# Designing a minibinder against a Thermotoga rubrerythrin-domain protein

The starting design was a 75-residue helical minibinder set against a rubrerythrin diiron-binding domain-containing protein from Thermotoga. All structures and binding effects here were computed rather than measured, and may be mistaken.

Target sequence: MKVSDILTVAIRLEEEGERFYRELSEHFNGEIKKTFLELADQERIHAEIFRKMSDQENWDEVDSYLAGYAFYEVFPDTSEILRRKDLTLKEVLDIAISVEKDSIILYYELKDGLVNSDAQKTVKKIIDQEKEHLRKLLEMKREST

Starting binder: SEKEKELKKLVLEMIEVVREYFGEEGEKDIQKILELLEKGNFTGIQHILAKYFREIALDNQEAFELFEKFKELFQ

Computed backbone of the complex, before any changes:
Amino acid sequence: MKVSDILTVAIRLEEEGERFYRELSEHFNGEIKKTFLELADQERIHAEIFRKMSDQENWDEVDSYLAGYAFYEVFPDTSEILRRKDLTLKEVLDIAISVEKDSIILYYELKDGLVNSDAQKTVKKIIDQEKEHLRKLLEMKREST
Amino acid sequence: SEKEKELKKLVLEMIEVVREYFGEEGEKDIQKILELLEKGNFTGIQHILAKYFREIALDNQEAFELFEKFKELFQ
Repeated sequence: MKVSDILTVAIRLEEEGERFYRELSEHFNGEIKKTFLELADQERIHAEIFRKMSDQENWDEVDSYLAGYAFYEVFPDTSEILRRKDLTLKEVLDIAISVEKDSIILYYELKDGLVNSDAQKTVKKIIDQEKEHLRKLLEMKREST
Repeated sequence: SEKEKELKKLVLEMIEVVREYFGEEGEKDIQKILELLEKGNFTGIQHILAKYFREIALDNQEAFELFEKFKELFQ
């Protein structure tokens, strides 16, 4: 799989993540709603960053180990879950946690495939922000029990 | 050499996690990791481990943190 293919997956992940968090915010109130809206905004910014990277660089071929495990189904189909009026915080946090972990692992592979050191630093910043997303989601999960 | 010692320790821990989750299915790749480890080729090791830990980490927070620790140290 090429770095450009990984960037396409990353853009899709961030766009679906923004939509997911923004839709989640409509099911909750107060601090939980505010947190999901903040996560949605950060996902939007990440998508913009990845789009700019995709436009600006020629990419070398990534190691073939990713070819068998590249994302074919990048974001789980959550549309039925999100239509429910009785949606619980616990039900959606497990999905969000899984998506954030998968993003972090993908973005490490993206970073390792980049030659440009400024691009590497940009992806490292995004990884750190995704780790903060994960920490926050795990904290919310602990507090909801 | 202290970094290299810590990296080796993390690799051995991750191998045991792969065995726990995949058993014989992972054994060919584990043998390849052990060969690369003897050569000090951590770049080759990380790609094999990423393949396995992508799946394991979804259900296992401790395994996810172990993989993160390895990636941060190796950089």

The binder lay with its third and fourth helices against a mostly helical surface. Helix 3 met target Tyr65 and the acidic Asp102, Glu109 and Asp112. Helix 4 covered target Ile104, Ile105, Tyr108 and Leu134, flanked by Lys101, Lys124 and Lys131. Each round made one swap in the incumbent, the best binder so far.

Round 1. H47F replaced a helix 3 histidine that rested on target Tyr65 and hydrogen-bonded to Glu109. The H47F form was predicted to grip the target less tightly than the incumbent and was dropped. No reliable pose emerged, but a nonpolar ring may be a poor neighbour for that glutamate.

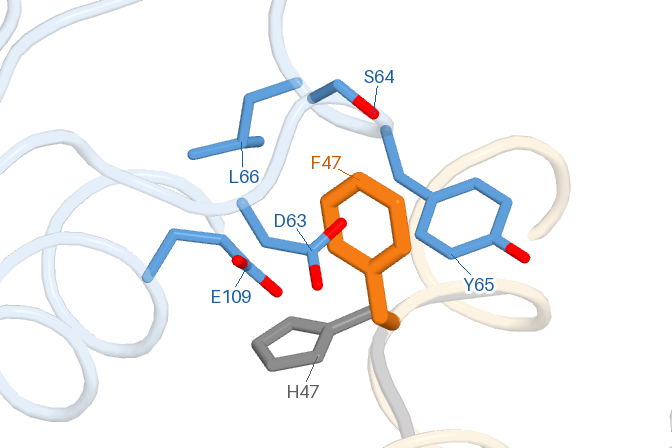
H47F laid onto the incumbent's pose near target Tyr65 and Glu109, with the old side chain gray, the new one orange and target residues blue. Dashes in these pictures mark polar contacts in a single prediction; the text goes by what most predictions agree on, which may be fewer bonds.

Round 2. K51F changed a helix 3 lysine that grazed target Tyr69. Modelled binding under K51F was impaired, so lysine stayed. The variant could not be placed with confidence; perhaps this edge of the interface disfavours hydrophobic bulk.

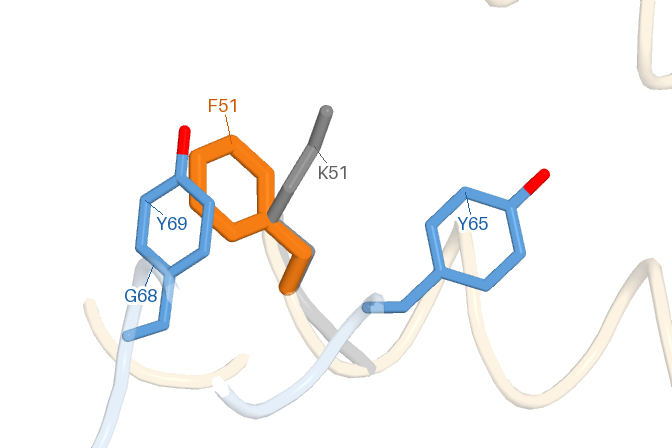
K51F laid onto the incumbent's pose beside target Tyr65 and Tyr69.

Round 3. F64Y added a hydroxyl to the helix 4 ring nestled among target Lys101, Ile104, Ile105 and Leu134. Predicted binding went down, and the swap was discarded. The pose was uncertain, though a polar group would plausibly be costly to bury in this greasy patch.

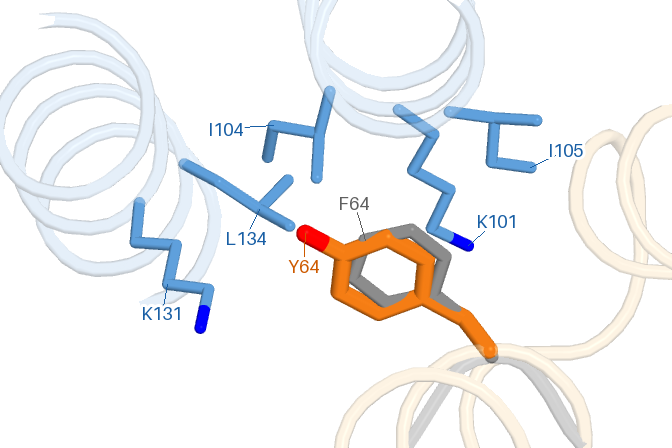
F64Y overlaid on the incumbent's pose among target Lys101, Ile104, Ile105 and Leu134.

Round 4. A50H enlarged a helix 3 alanine lying against target Glu109. I read the prediction as a non-event for binding, and the incumbent stood. Histidine touched target Tyr69 and hydrogen-bonded to Glu109, gains that may only have repaid the cost of displacing water.

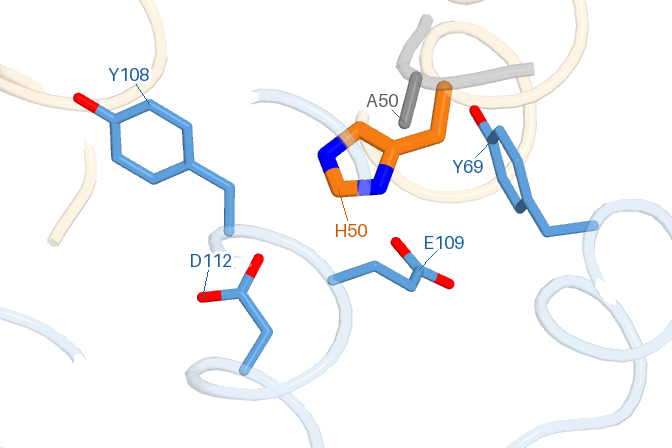
A50H beside target Tyr69 and Glu109.

Round 5. H47R put arginine in place of the histidine contacting target Tyr65 and Glu109. The H47R form was expected to grip about as tightly, and histidine remained. Arginine only brushed target Asp63 and Glu109, suggesting that polarity mattered more here than histidine's exact contacts.

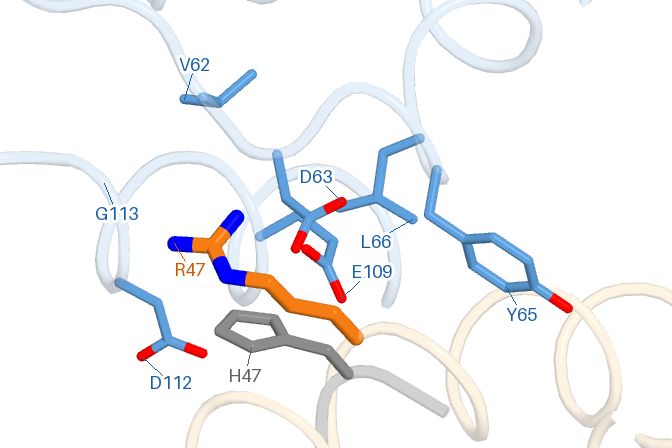
H47R near target Asp63, Tyr65 and Glu109.

Round 6. R54F replaced the helix 3 arginine that leaned on target Asp102 and formed a salt bridge with it. Computed binding was impaired, so arginine stayed. No dependable pose was found, but phenylalanine cannot pair with an acid, which was the likely cost.

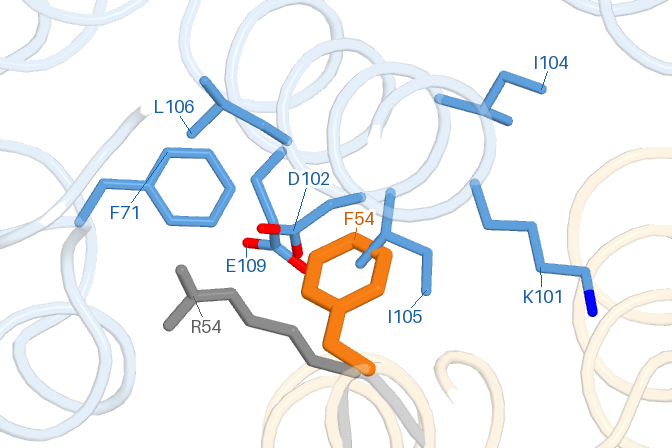
R54F laid onto the incumbent's pose near target Asp102, Ile105 and Leu106.

Round 7. F64A removed the ring seated on target Lys101, Ile104, Ile105 and Leu134. Predicted binding went down, and the incumbent held. The model settled on no clear pose; a methyl group was presumably too small to cover the patch.

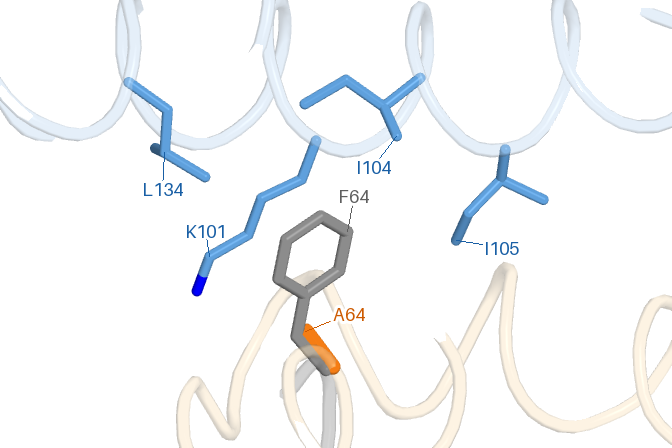
F64A overlaid on the incumbent's pose with target Lys101, Ile104, Ile105 and Leu134.

Round 8. E68D shortened a helix 4 glutamate salt-bridged to target Lys131. As I read it, E68D was a large predicted gain for binding, and it entered the incumbent. Aspartate kept the bridge, pressed against that lysine and hydrogen-bonded to target Tyr108. Elsewhere, binder Gln75 gained contact with target Lys111, while binder Phe64 lost contact with target Ile105. The shorter side chain probably held its carboxylate where it could serve two partners.

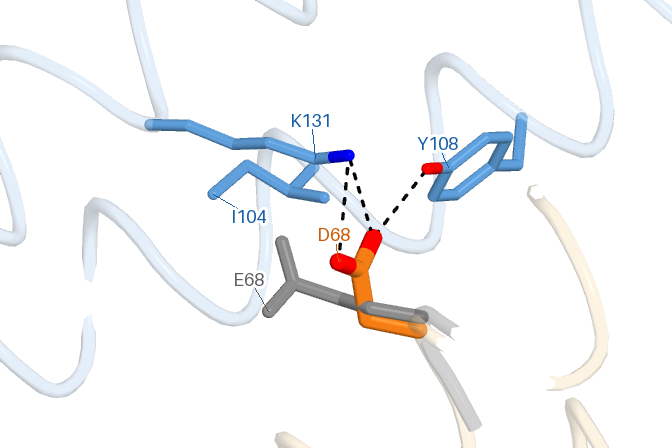
E68D with target Ile104, Tyr108 and Lys131.

Round 9. Q61E gave a charge to the helix 4 glutamine hydrogen-bonded to target Lys101. The Q61E form was predicted to grip less tightly and was set aside. Glutamate made a salt bridge to the same lysine, so the contacts did not explain the loss.

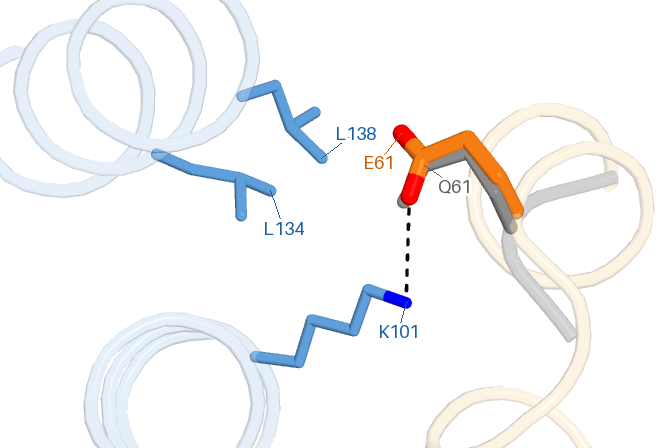
Q61E near target Lys101, Leu134 and Leu138.

Round 10. K71A trimmed a helix 4 lysine that lay on target Tyr108 and bridged to Asp112. Modelled binding under K71A was improved, and the swap was carried forward with E68D. Alanine still touched target Tyr108, although the bridge disappeared, as did binder Glu72's hydrogen bond to that tyrosine. Lost contacts hardly explain a gain; possibly immobilizing the flexible lysine had cost more than its bridge returned.

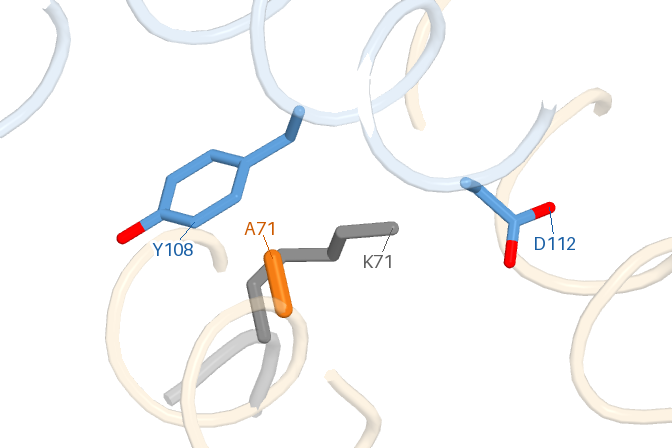
K71A beside target Tyr108 and Asp112.

Round 11. K51I replaced the lysine that by now rested on target Tyr69. Predicted binding went down, and lysine was retained. Isoleucine merely skimmed target Tyr72. As with phenylalanine, this spot seemed to offer a bulky hydrophobic group no good seat.

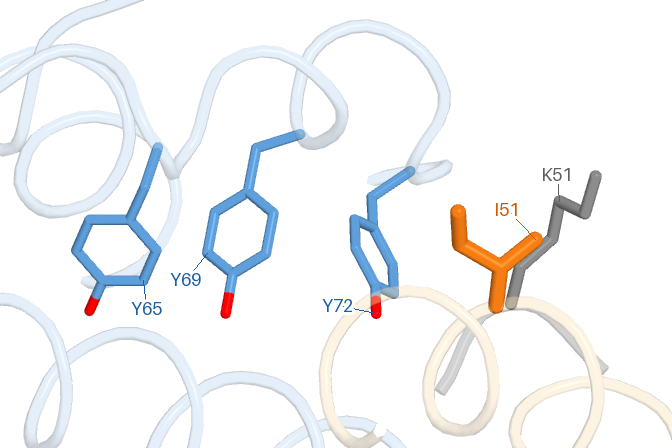
K51I near target Tyr65, Tyr69 and Tyr72.

Round 12. K51G removed that same side chain from its place against target Tyr69. I took the computed result as a non-event for binding, leaving the incumbent unchanged. Glycine made no lasting contact, so the earlier losses here probably reflected what was added more than the missing lysine.

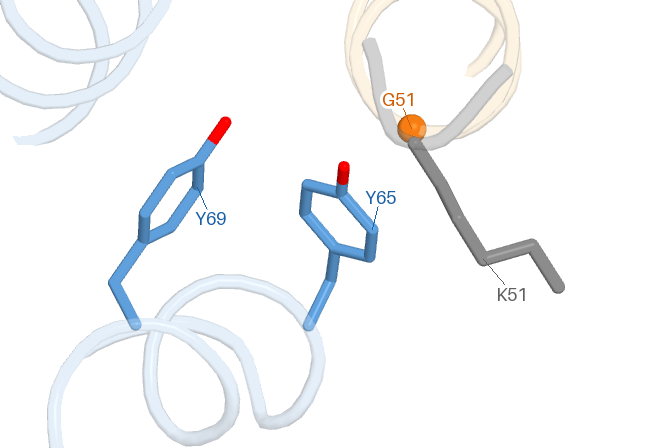
K51G with target Tyr65 and Tyr69.

Round 13. D68Y exchanged the aspartate that engaged target Tyr108 and Lys131 for an aromatic residue. The D68Y form was predicted to grip far less tightly, and aspartate stayed. There was no trustworthy pose, but tyrosine lacks the charge for a salt bridge and may have crowded the site.

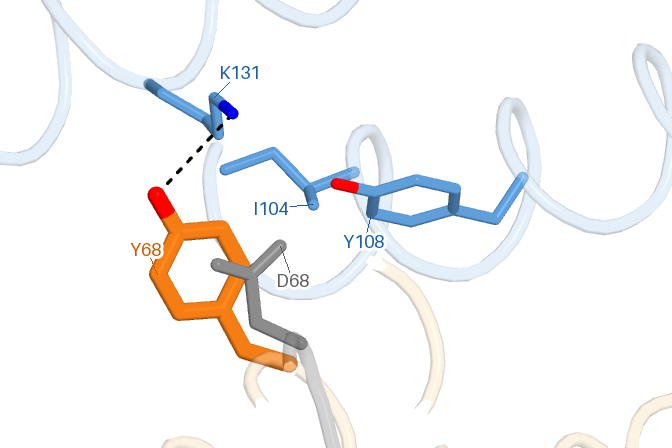
D68Y with target Ile104, Tyr108 and Lys131.

Round 14. R54Y replaced the arginine then bridging to target Asp102 and touching Ile105. Computed binding was severely impaired, and the swap was rejected. Tyrosine contacted target Tyr72, Val74, Asp102, Ile105 and Leu106, and hydrogen-bonded to the Leu106 backbone. Broad contact apparently could not substitute for the charge pair, consistent with R54F.

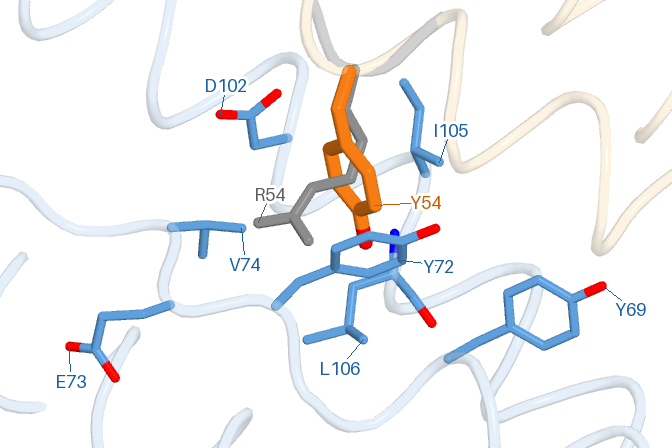
R54Y among target Tyr72, Val74, Asp102, Ile105 and Leu106.

Round 15. I48V shortened a helix 3 isoleucine in glancing contact with target Tyr65. Predicted binding stayed about level, and the incumbent remained. Valine had no persistent target contact, and binder Arg54 lost its contact with target Ile105; neither interaction seemed to contribute much.

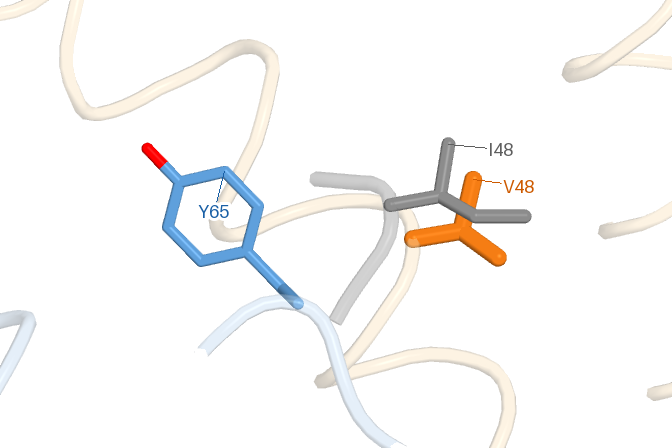
I48V near target Tyr65.

Round 16. L10F enlarged a helix 1 leucine with no regular target contact. To my eye, L10F was a non-event for predicted binding, and it was not kept. Phenylalanine also stayed off the target, which probably explained the indifference, although binder Arg54 again slipped off target Ile105.

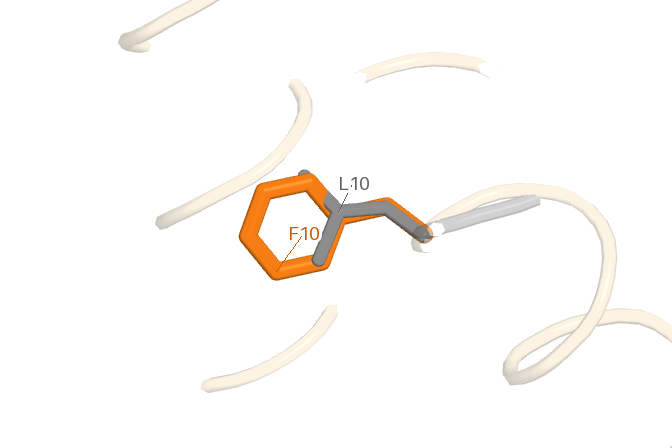
L10F, with no target residue near enough to draw.

Round 17. A50K put lysine in place of the alanine against target Glu109. The A50K form was expected to grip less tightly, so alanine stayed. Lysine kept the contact and added a salt bridge to that glutamate, leaving the loss without an evident structural cause.

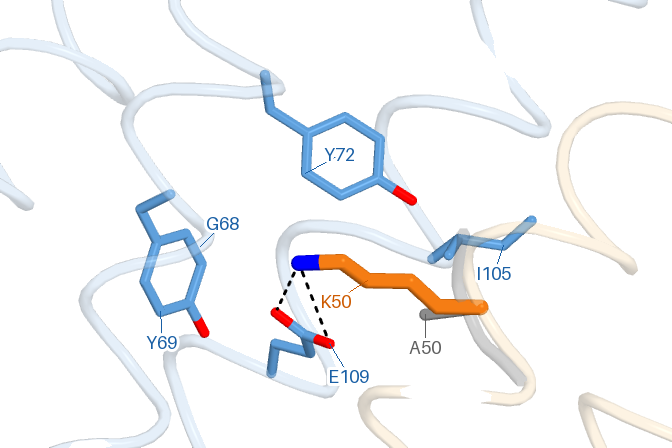
A50K near target Tyr69, Ile105 and Glu109.

Round 18. L58K replaced a helix 3 leucine resting on target Ser98. Modelled binding under L58K was improved, and this variant became the incumbent. Lysine only lightly touched target Ser98 and Lys101. Those contacts did not account for the gain, though a water-friendly side chain may suit this polar rim better than leucine.

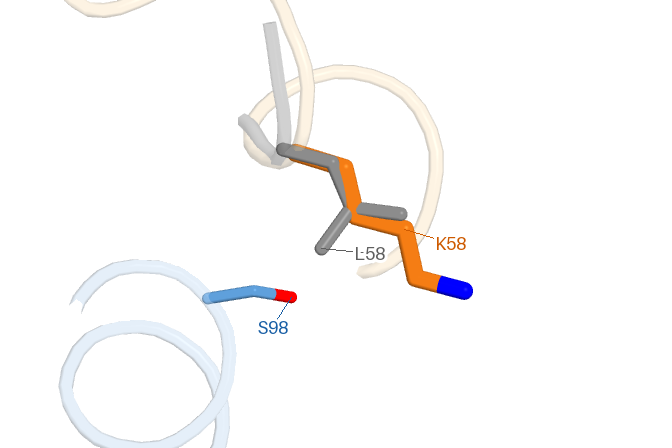
L58K beside target Ser98.

The best design overall was E68D+K71A+L58K, with a confidently modelled interface and predicted binding far better than the start's.

Final binder: SEKEKELKKLVLEMIEVVREYFGEEGEKDIQKILELLEKGNFTGIQHILAKYFREIAKDNQEAFELFDKFAELFQ

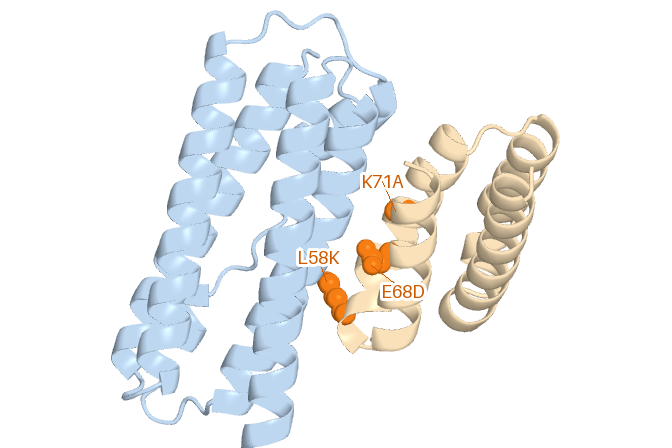
The final complex, with the target pale blue, the binder pale orange and side chains that differ from the start as orange spheres.

On binder helix 4, the predictions favored Phe64 over the target's hydrophobic patch, where both alanine and tyrosine fell short. They strongly favored the short acid Asp68, linking target Tyr108 and Lys131. Small Ala71 was preferred to lysine against target Tyr108, and neutral Gln61 to glutamate beside target Lys101.

On binder helix 3, they favored Arg54 paired with target Asp102, a polar residue such as histidine or arginine at 47, alanine or histidine at 50, and lysine over leucine at 58. They argued against aromatics at binder positions 54 and 68, phenylalanine at 47 and bulky hydrophobic groups at 51. They also cautioned against adding charges simply because a partner was within reach: binder Lys50 and Glu61 each made a new salt bridge, yet each lowered predicted binding.